How does a protein grip a surface crowded with charged and polar groups? Each one it covers loses water and needs a suitable partner in return. That is the problem at this site on a GlcG/HbpS family heme-binding protein from Mailhella, where helices and loops mix both charges with a few hydrophobic side chains. The binder is a 113-residue nanobody, numbered sequentially rather than by an antibody scheme. All structures and binding outcomes here are computed, not measured.

Target sequence: MVDVTLYHSIRNILNSLDELAADGAPVCLAIMHNDGALAALLRMPGVPGRIEHMAKGKAYTSVKMGCTTSALHDRLVRENITLADFMDPGMTSMPGGVPLIDKEGGILLGIGVSGRTAAEDEVLALRIRDMLQNDLNK

Starting nanobody: EVQLVESGGGVVQPGGSLRLSCVASRILFSLHYMAWYRQTPGNQRDWLATITSNGDTYYADSVKGRFTVSRDNAKNTVYLQMNSLRPEDTALYYCRDLDTAYWGQGTLVTVSS

The two are predicted to dock like this:
Amino acid sequence: MVDVTLYHSIRNILNSLDELAADGAPVCLAIMHNDGALAALLRMPGVPGRIEHMAKGKAYTSVKMGCTTSALHDRLVRENITLADFMDPGMTSMPGGVPLIDKEGGILLGIGVSGRTAAEDEVLALRIRDMLQNDLNK
Amino acid sequence: EVQLVESGGGVVQPGGSLRLSCVASRILFSLHYMAWYRQTPGNQRDWLATITSNGDTYYADSVKGRFTVSRDNAKNTVYLQMNSLRPEDTALYYCRDLDTAYWGQGTLVTVSS
């Protein structure tokens, strides 16, 4: 039931991406299932192909770590460790990855946005998360 | 970096009220989902309430009708108003930023006659 609702909400986000991203540079959007498998990917016209890899890495990392990629970045600085210490080449600490979480903190999806500044990517990813969450509450 | 500081805990009589506060030190607070949990010794942390970025609220059955979560985005603060307190509400209360998975240090609430 939740999977069917998530599927439809993801489709709605993809259909709305032009409008959601109208305030700035075009982006690549990736959405990962909580098992780490890709649920959706859409690269807007004008976004270089290599940006796709970063969007996927942000989405993947937010699922894997259960937090935003910016929170992971803060942790790496605080603990004086690097991403290499996690032994997972698919991870990134570049901001723009956000988890979709249920009311109790369980991870449902990961959202990754690339194509703007890292801070702008994160804001857009959080907005997309809010839209997905709103659809789940219907 | 994310820091969460809870306050407002203390000793209160059964039937009394307390308001807990949690101040977050992030500029994106208004976009994050915030939650309250509590923990008694020897037990896991229990989820109590969640407030979303747009202000929607959710509650555990054990506290529904007695506790109210709210937020003030201008102050980067989330609140838990606790009414009709019972001895079984005695616990260490934690604030959590659900987007970063960070926890506060907790504030102790003791309900005793």
């Amino acid at each position: 039931m939740v999977d069917v609702t998530l599927y439809h909400s993801i489709r709605n986000i993809l259909n709305s991406l032009d409008e959601l991203a109208a305030d700035g540079a075009p982006v690549c959007l990736a959405i990962m299932h909580n098992d780490g498998a890709l649920a959706a990917l859409l690269r807007m016209p004008g976004v270089p192909g290599r940006i796709e890899h970063m969007a996927k890495g942000k989405a993947y990392t937010s699922v894997k770590m259960g937090c935003t990629t910016s929170a992971l970045h803060d942790r790496l600085v605080r603990e004086n460790i690097t991403l290499a210490d996690f032994m997972d080449p698919g991870m990134t600490s570049m901001p723009g990855g956000v988890p979709l979480i249920d009311k109790e903190g369980g991870i449902l999806l990961g959202i990754g946005v690339s194509g703007r500044t890292a801070a702008e990517d994160e804001v857009l990813a959080l907005r997309i998360r809010d839209m997905l969450q709103n659809d789940l509450n219907k | 970096e994310v820091q969460l500081v809870e306050s407002g805990g203390g000793v209160v009589q059964p039937g009394g009220s307390l308001r807990l506060s949690c101040v977050a030190s992030r500029i994106l607070f208004s976009l994050h989902y915030m939650a309250w949990y509590r923990q008694t010794p020897g037990n896991q942390r229990d989820w109590l309430a969640t407030i979303t970025s747009n202000g929607d609220t959710y509650y555990a059955d054990s506290v529904k009708g007695r506790f109210t979560v709210s937020r003030d985005n201008a102050k980067n603060t989330v609140y838990l108003q606790m009414n009709s307190l019972r001895p079984e509400d005695t616990a260490l209360y934690y604030c959590r930023d659900l987007d970063t998975a960070y926890w506060g240090q907790g504030t102790l609430v003791t309900v005793s006659s």

Each round makes replacements in the nanobody and compares the result with the incumbent, the best design so far.

## Round 1: position 98

What does L98F do in CDR3? It is predicted to weaken binding greatly. Leu98 rests against the target's Ile101, but the phenylalanine variant has no reliable docked structure, so contacts cannot explain the loss. Leucine stays.

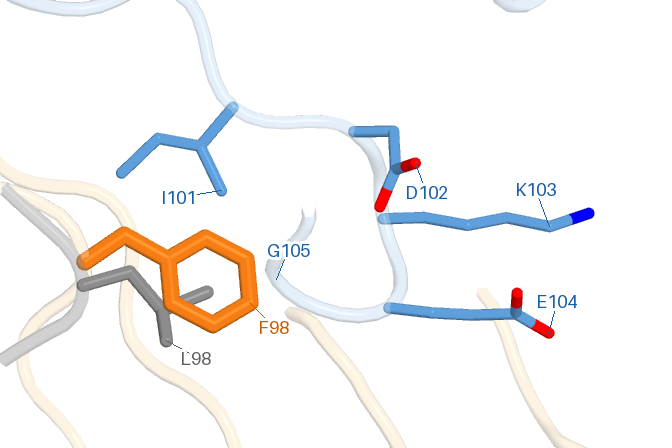
L98F near target residues Ile101 to Gly105, with the old side chain gray, the new one orange and the target blue. Throughout, dashed lines are the polar contacts of just the one model drawn; the text counts only contacts that most of the models share.

## Round 2: position 54

How does N54D fare in CDR2? The calculation strongly disfavors it. Asn54 only grazes the target's Asn134, and the variant cannot be placed with confidence. Repulsion from the target's nearby Asp130 is a possible cause. Asparagine is kept.

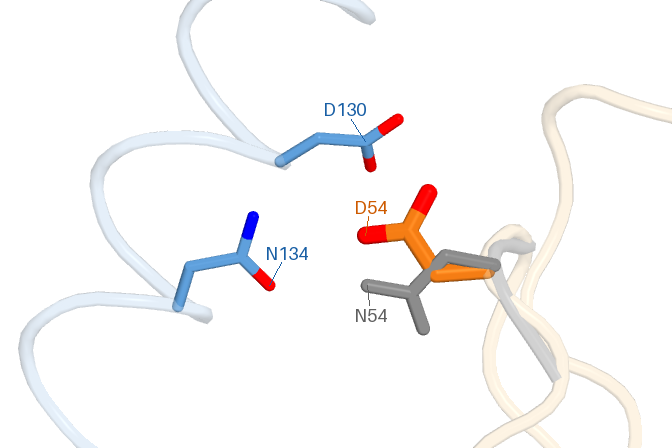
N54D, overlaid on the earlier design's pose, near target Asp130 and Asn134.

## Round 3: position 53

What about S53D, one residue earlier? This variant is predicted to bind far more weakly and is dropped. Ser53 hydrogen-bonds to the target's Asp130. No dependable pose emerges, but trading a hydroxyl for a carboxylate would presumably set two negative charges against each other.

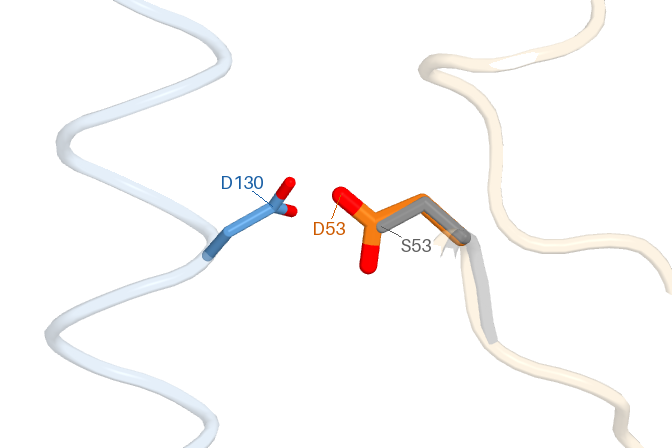
S53D, overlaid on the earlier design's pose, beside target Asp130.

## Round 4: positions 50, 96 and 100

What happens when T50E in CDR2 joins R96L and T100R in CDR3? The set is predicted to diminish binding sharply. In the incumbent, Thr50 hydrogen-bonds to the target's Lys103 backbone, Arg96 brushes Glu104 and Gly105, and Thr100 lies against Ala71. With three changes and an uncertain pose, no single replacement can be blamed. None is kept.

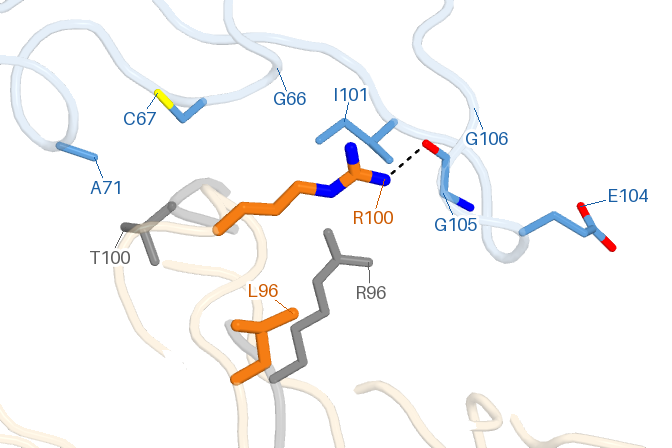
T100R and R96L near target residues including Ala71, Glu104 and Gly105.

## Round 5: position 98

What does L98Y bring to CDR3? It is predicted to strengthen binding and enters the incumbent. Tyr98 keeps leucine's contact with the target's Ile101, spreads across Lys103, Glu104 and Gly105, and hydrogen-bonds to the backbone of Lys103 and Gly105. The nanobody's Tyr102 also meets the target's Arg78. Since phenylalanine fared so poorly, the hydroxyl probably makes the difference, giving the loop's backbone a polar partner.

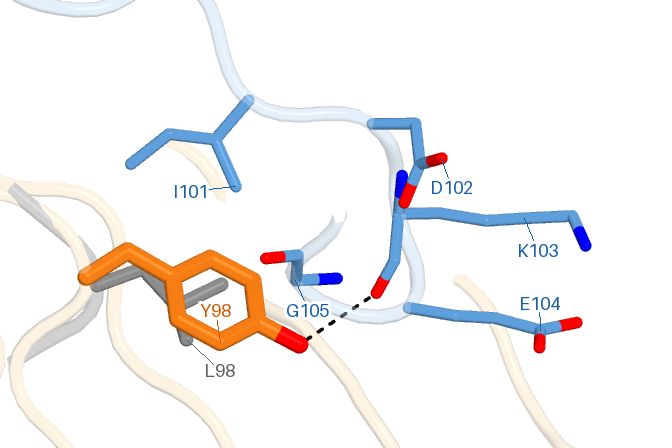
L98Y beside target residues Ile101 to Gly105.

## Round 6: position 52

How does CDR2 respond to T52F? The variant is predicted to bind more tightly and becomes the incumbent. Thr52 has no lasting contact, whereas Phe52 reaches the target's Lys103 and Gln133. The carbon stretches of these long polar side chains likely offer the ring a resting surface. The nanobody's Tyr33 also gains a hydrogen bond to the target's Arg129.

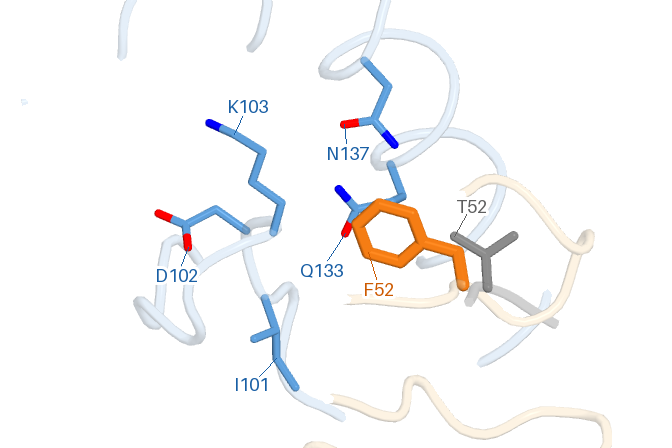
T52F near target residues including Lys103 and Gln133.

## Round 7: position 31

What comes of L31Y in CDR1? The calculation favors it, and it is carried forward. Both leucine and tyrosine lie against the target's Leu126 and hydrogen-bond through the backbone to Arg129, so the contacts leave the gain unexplained.

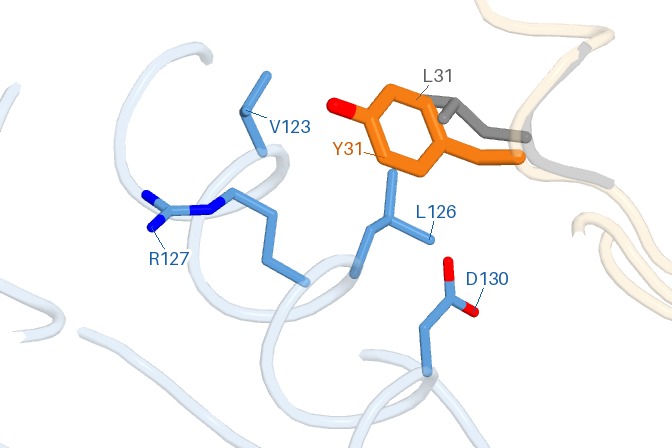
L31Y near target Val123, Leu126, Arg127 and Asp130.

## Round 8: position 52

What is the effect of F52E? Binding is predicted to weaken greatly, so phenylalanine remains. Glu52 still touches the target's Gln133 and adds a hydrogen bond to Asn137, but loses Lys103 and forms no salt bridge with it. On the nanobody, Tyr58 switches from packing to hydrogen bonding with Asn137, and Tyr33 loses its bond to Arg129. The new polar contacts apparently cannot make up for the ring.

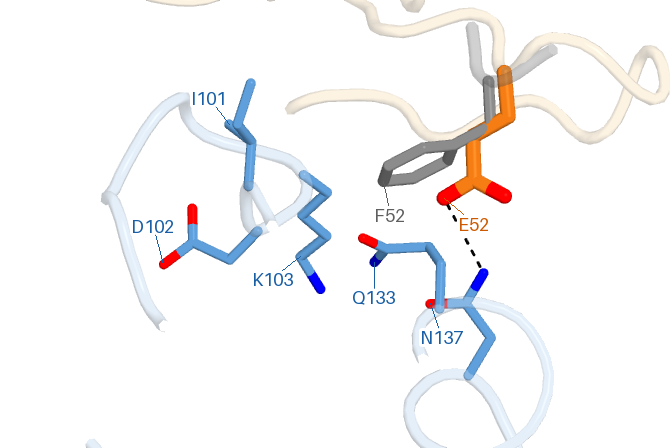
F52E near target residues including Lys103, Gln133 and Asn137.

## Round 9: position 53

How does S53H compare with the incumbent? It is disfavored by the calculation, and serine stays. His53 presses against the target's Asp130 without serine's hydrogen bond. Histidine can donate such bonds, but its bulkier ring may lack the right geometry here.

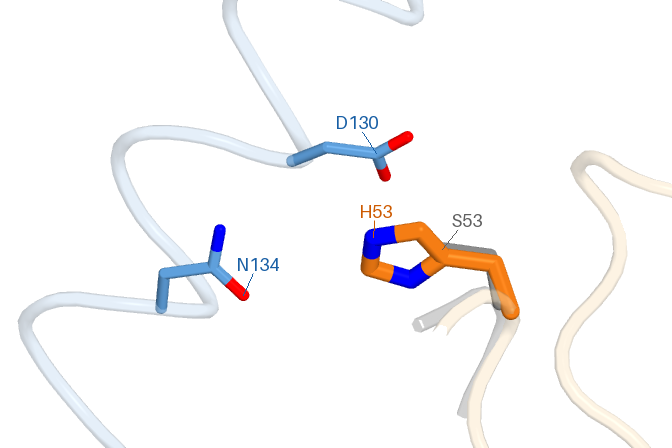
S53H near target Asp130 and Asn134.

## Round 10: position 101

What follows from A101Y in CDR3? It is predicted to diminish binding and is set aside. Ala101 skims the target's Gly66 and Cys67, while tyrosine reaches Met65, Cys67, Leu72 and Arg75. However, the nanobody's Tyr33 loses its hydrogen bond to Arg129. The added bulk may shift the fit, costing more than the new contacts return.

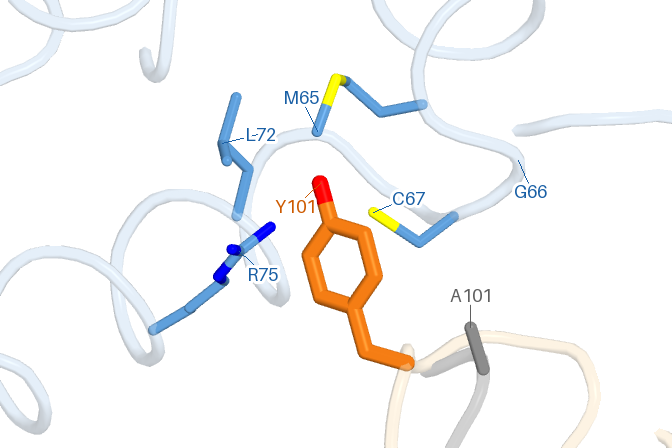
A101Y among target Met65, Gly66, Cys67, Leu72 and Arg75.

## Round 11: positions 26, 52 and 102

What do R26A in CDR1, F52Y in CDR2 and Y102A in CDR3 do together? They are predicted to boost binding, and all three enter the incumbent. Tyr52 keeps the ring's contacts with the target's Lys103 and Gln133 and adds a hydrogen bond to the Lys103 backbone. The alanines give up Arg26's salt bridge to the target's Asp74 and Tyr102's packing and hydrogen bond with Arg78.

Elsewhere on the nanobody, Tyr58 trades packing for a hydrogen bond with Asn137, and Tyr98 loses touch with Glu104. The new hydroxyl plausibly helps, but the gain can be credited only to the set.

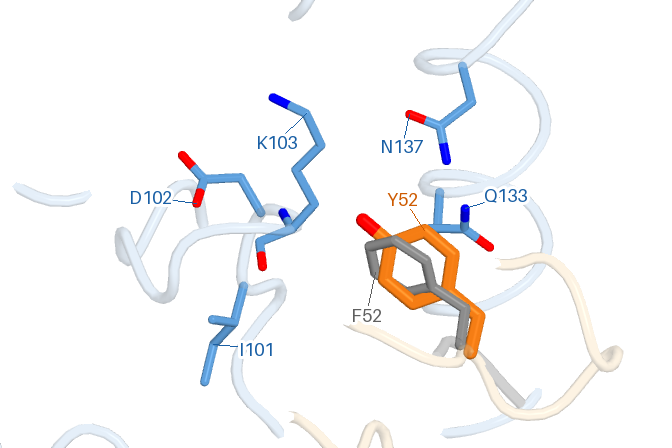
F52Y near target residues including Lys103 and Gln133.

## Round 12: positions 28, 54 and 98

How do L28M, N54F and Y98H, one in each CDR, fare together? The variant is predicted to bind more weakly and is discarded. Met28 contacts the target's Glu122 as leucine does. Phe54 exchanges a hydrogen bond to Asn134 for packing against Asp130, Gln133 and Asn134. His98 touches Ile101, Glu104 and Gly105 but lacks both of tyrosine's backbone bonds, and the nanobody's Tyr58 loses its bond to Asn137. The missing hydrogen bonds may explain the decline, though no replacement is isolated.

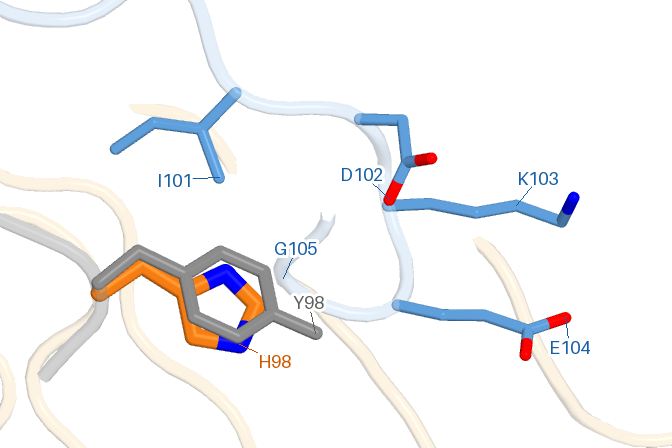
Y98H beside target residues Ile101 to Gly105.

## Round 13: position 53

What does S53D do in the present incumbent? It is again predicted to weaken binding, by a smaller margin than before. This time the model shows Asp53 close to the target's Asp130, with like charges replacing serine's hydrogen bond, which supports the earlier inference of repulsion. The nanobody's Tyr58 gains packing against Asn137, but serine is retained.

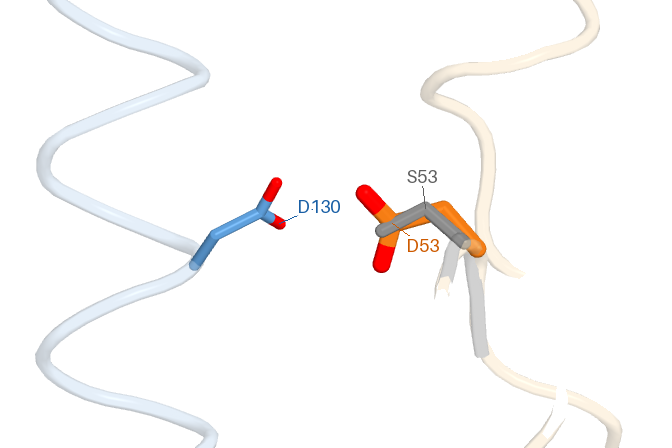
S53D beside target Asp130.

## Round 14: position 52

Where does Y52S lead? The calculation strongly disfavors it, leaving tyrosine in place. Ser52 loses the contacts with the target's Lys103 and Gln133, including the backbone bond, and the nanobody's Tyr33 again loses its bond to Arg129. Like the original threonine, serine seems too short to reach. The ring may also help position Tyr33.

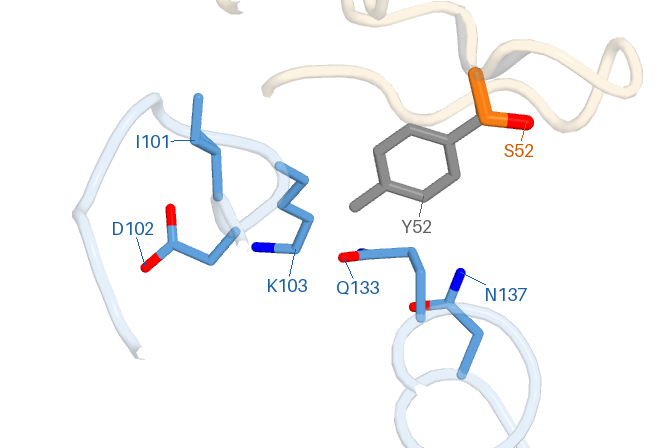
Y52S near target residues including Lys103 and Gln133.

## Round 15: position 98

What changes with Y98T? Weaker binding is predicted, so the incumbent stands. Thr98 touches only the target's Ile101, giving up the packing and backbone bonds with Lys103 and Gly105. The nanobody's Tyr58 also swaps its hydrogen bond to Asn137 for packing. A hydroxyl apparently helps here only on a side chain long enough to deliver it.

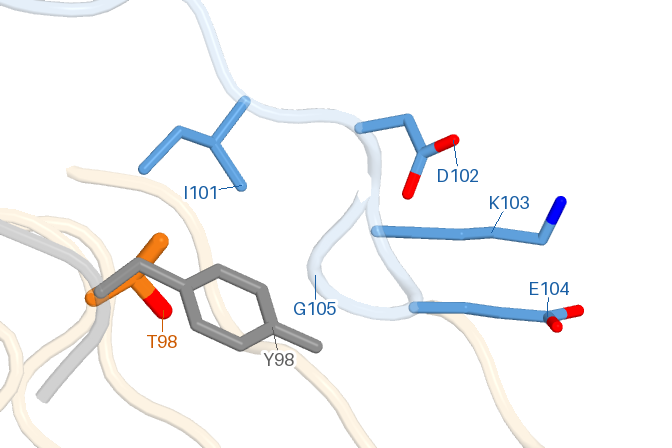
Y98T beside target residues Ile101 to Gly105.

## The resulting design

The best design comes from round 11 and carries R26A, L31Y, T52Y, L98Y and Y102A. It is predicted to bind far more tightly than the start, with a confidently modelled interface.

Final nanobody: EVQLVESGGGVVQPGGSLRLSCVASAILFSYHYMAWYRQTPGNQRDWLATIYSNGDTYYADSVKGRFTVSRDNAKNTVYLQMNSLRPEDTALYYCRDYDTAAWGQGTLVTVSS

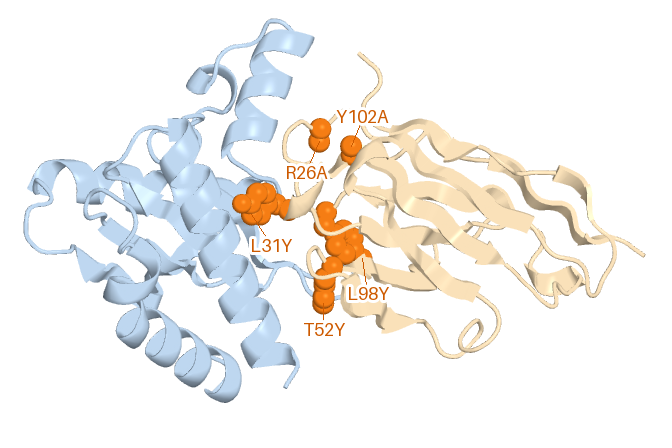
The final complex, with the target pale blue, the nanobody pale orange and side chains that differ from the start as orange spheres.

## What this target wants

The predictions favor a binder that pairs polar groups with the backbone of the target's Lys103 to Gly105 loop. Tyrosine at nanobody position 98 does this while covering the target's Ile101, and the nanobody's Tyr37, Trp47 and Thr50 add further bonds. Position 52 favors an aromatic ring against Lys103 and Gln133.

Along the neighboring target helix, the favored arrangement is tyrosine at 31 against Leu126, a small hydrogen-bond donor at 53 for Asp130, and asparagine at 54 by Asn134. The nanobody's Tyr33, bonded to Arg129 and Asp130, and Asp99, salt-bridged to Arg129, persist from the start but were never varied.

The calculations argue against acidic residues at nanobody positions 52 to 54, short side chains at 52, histidine at 53, phenylalanine or threonine at 98, and tyrosine at 101. Extra contact alone does not ensure a predicted gain, whereas rings that reach the surface and satisfy its polar groups tend to fare well.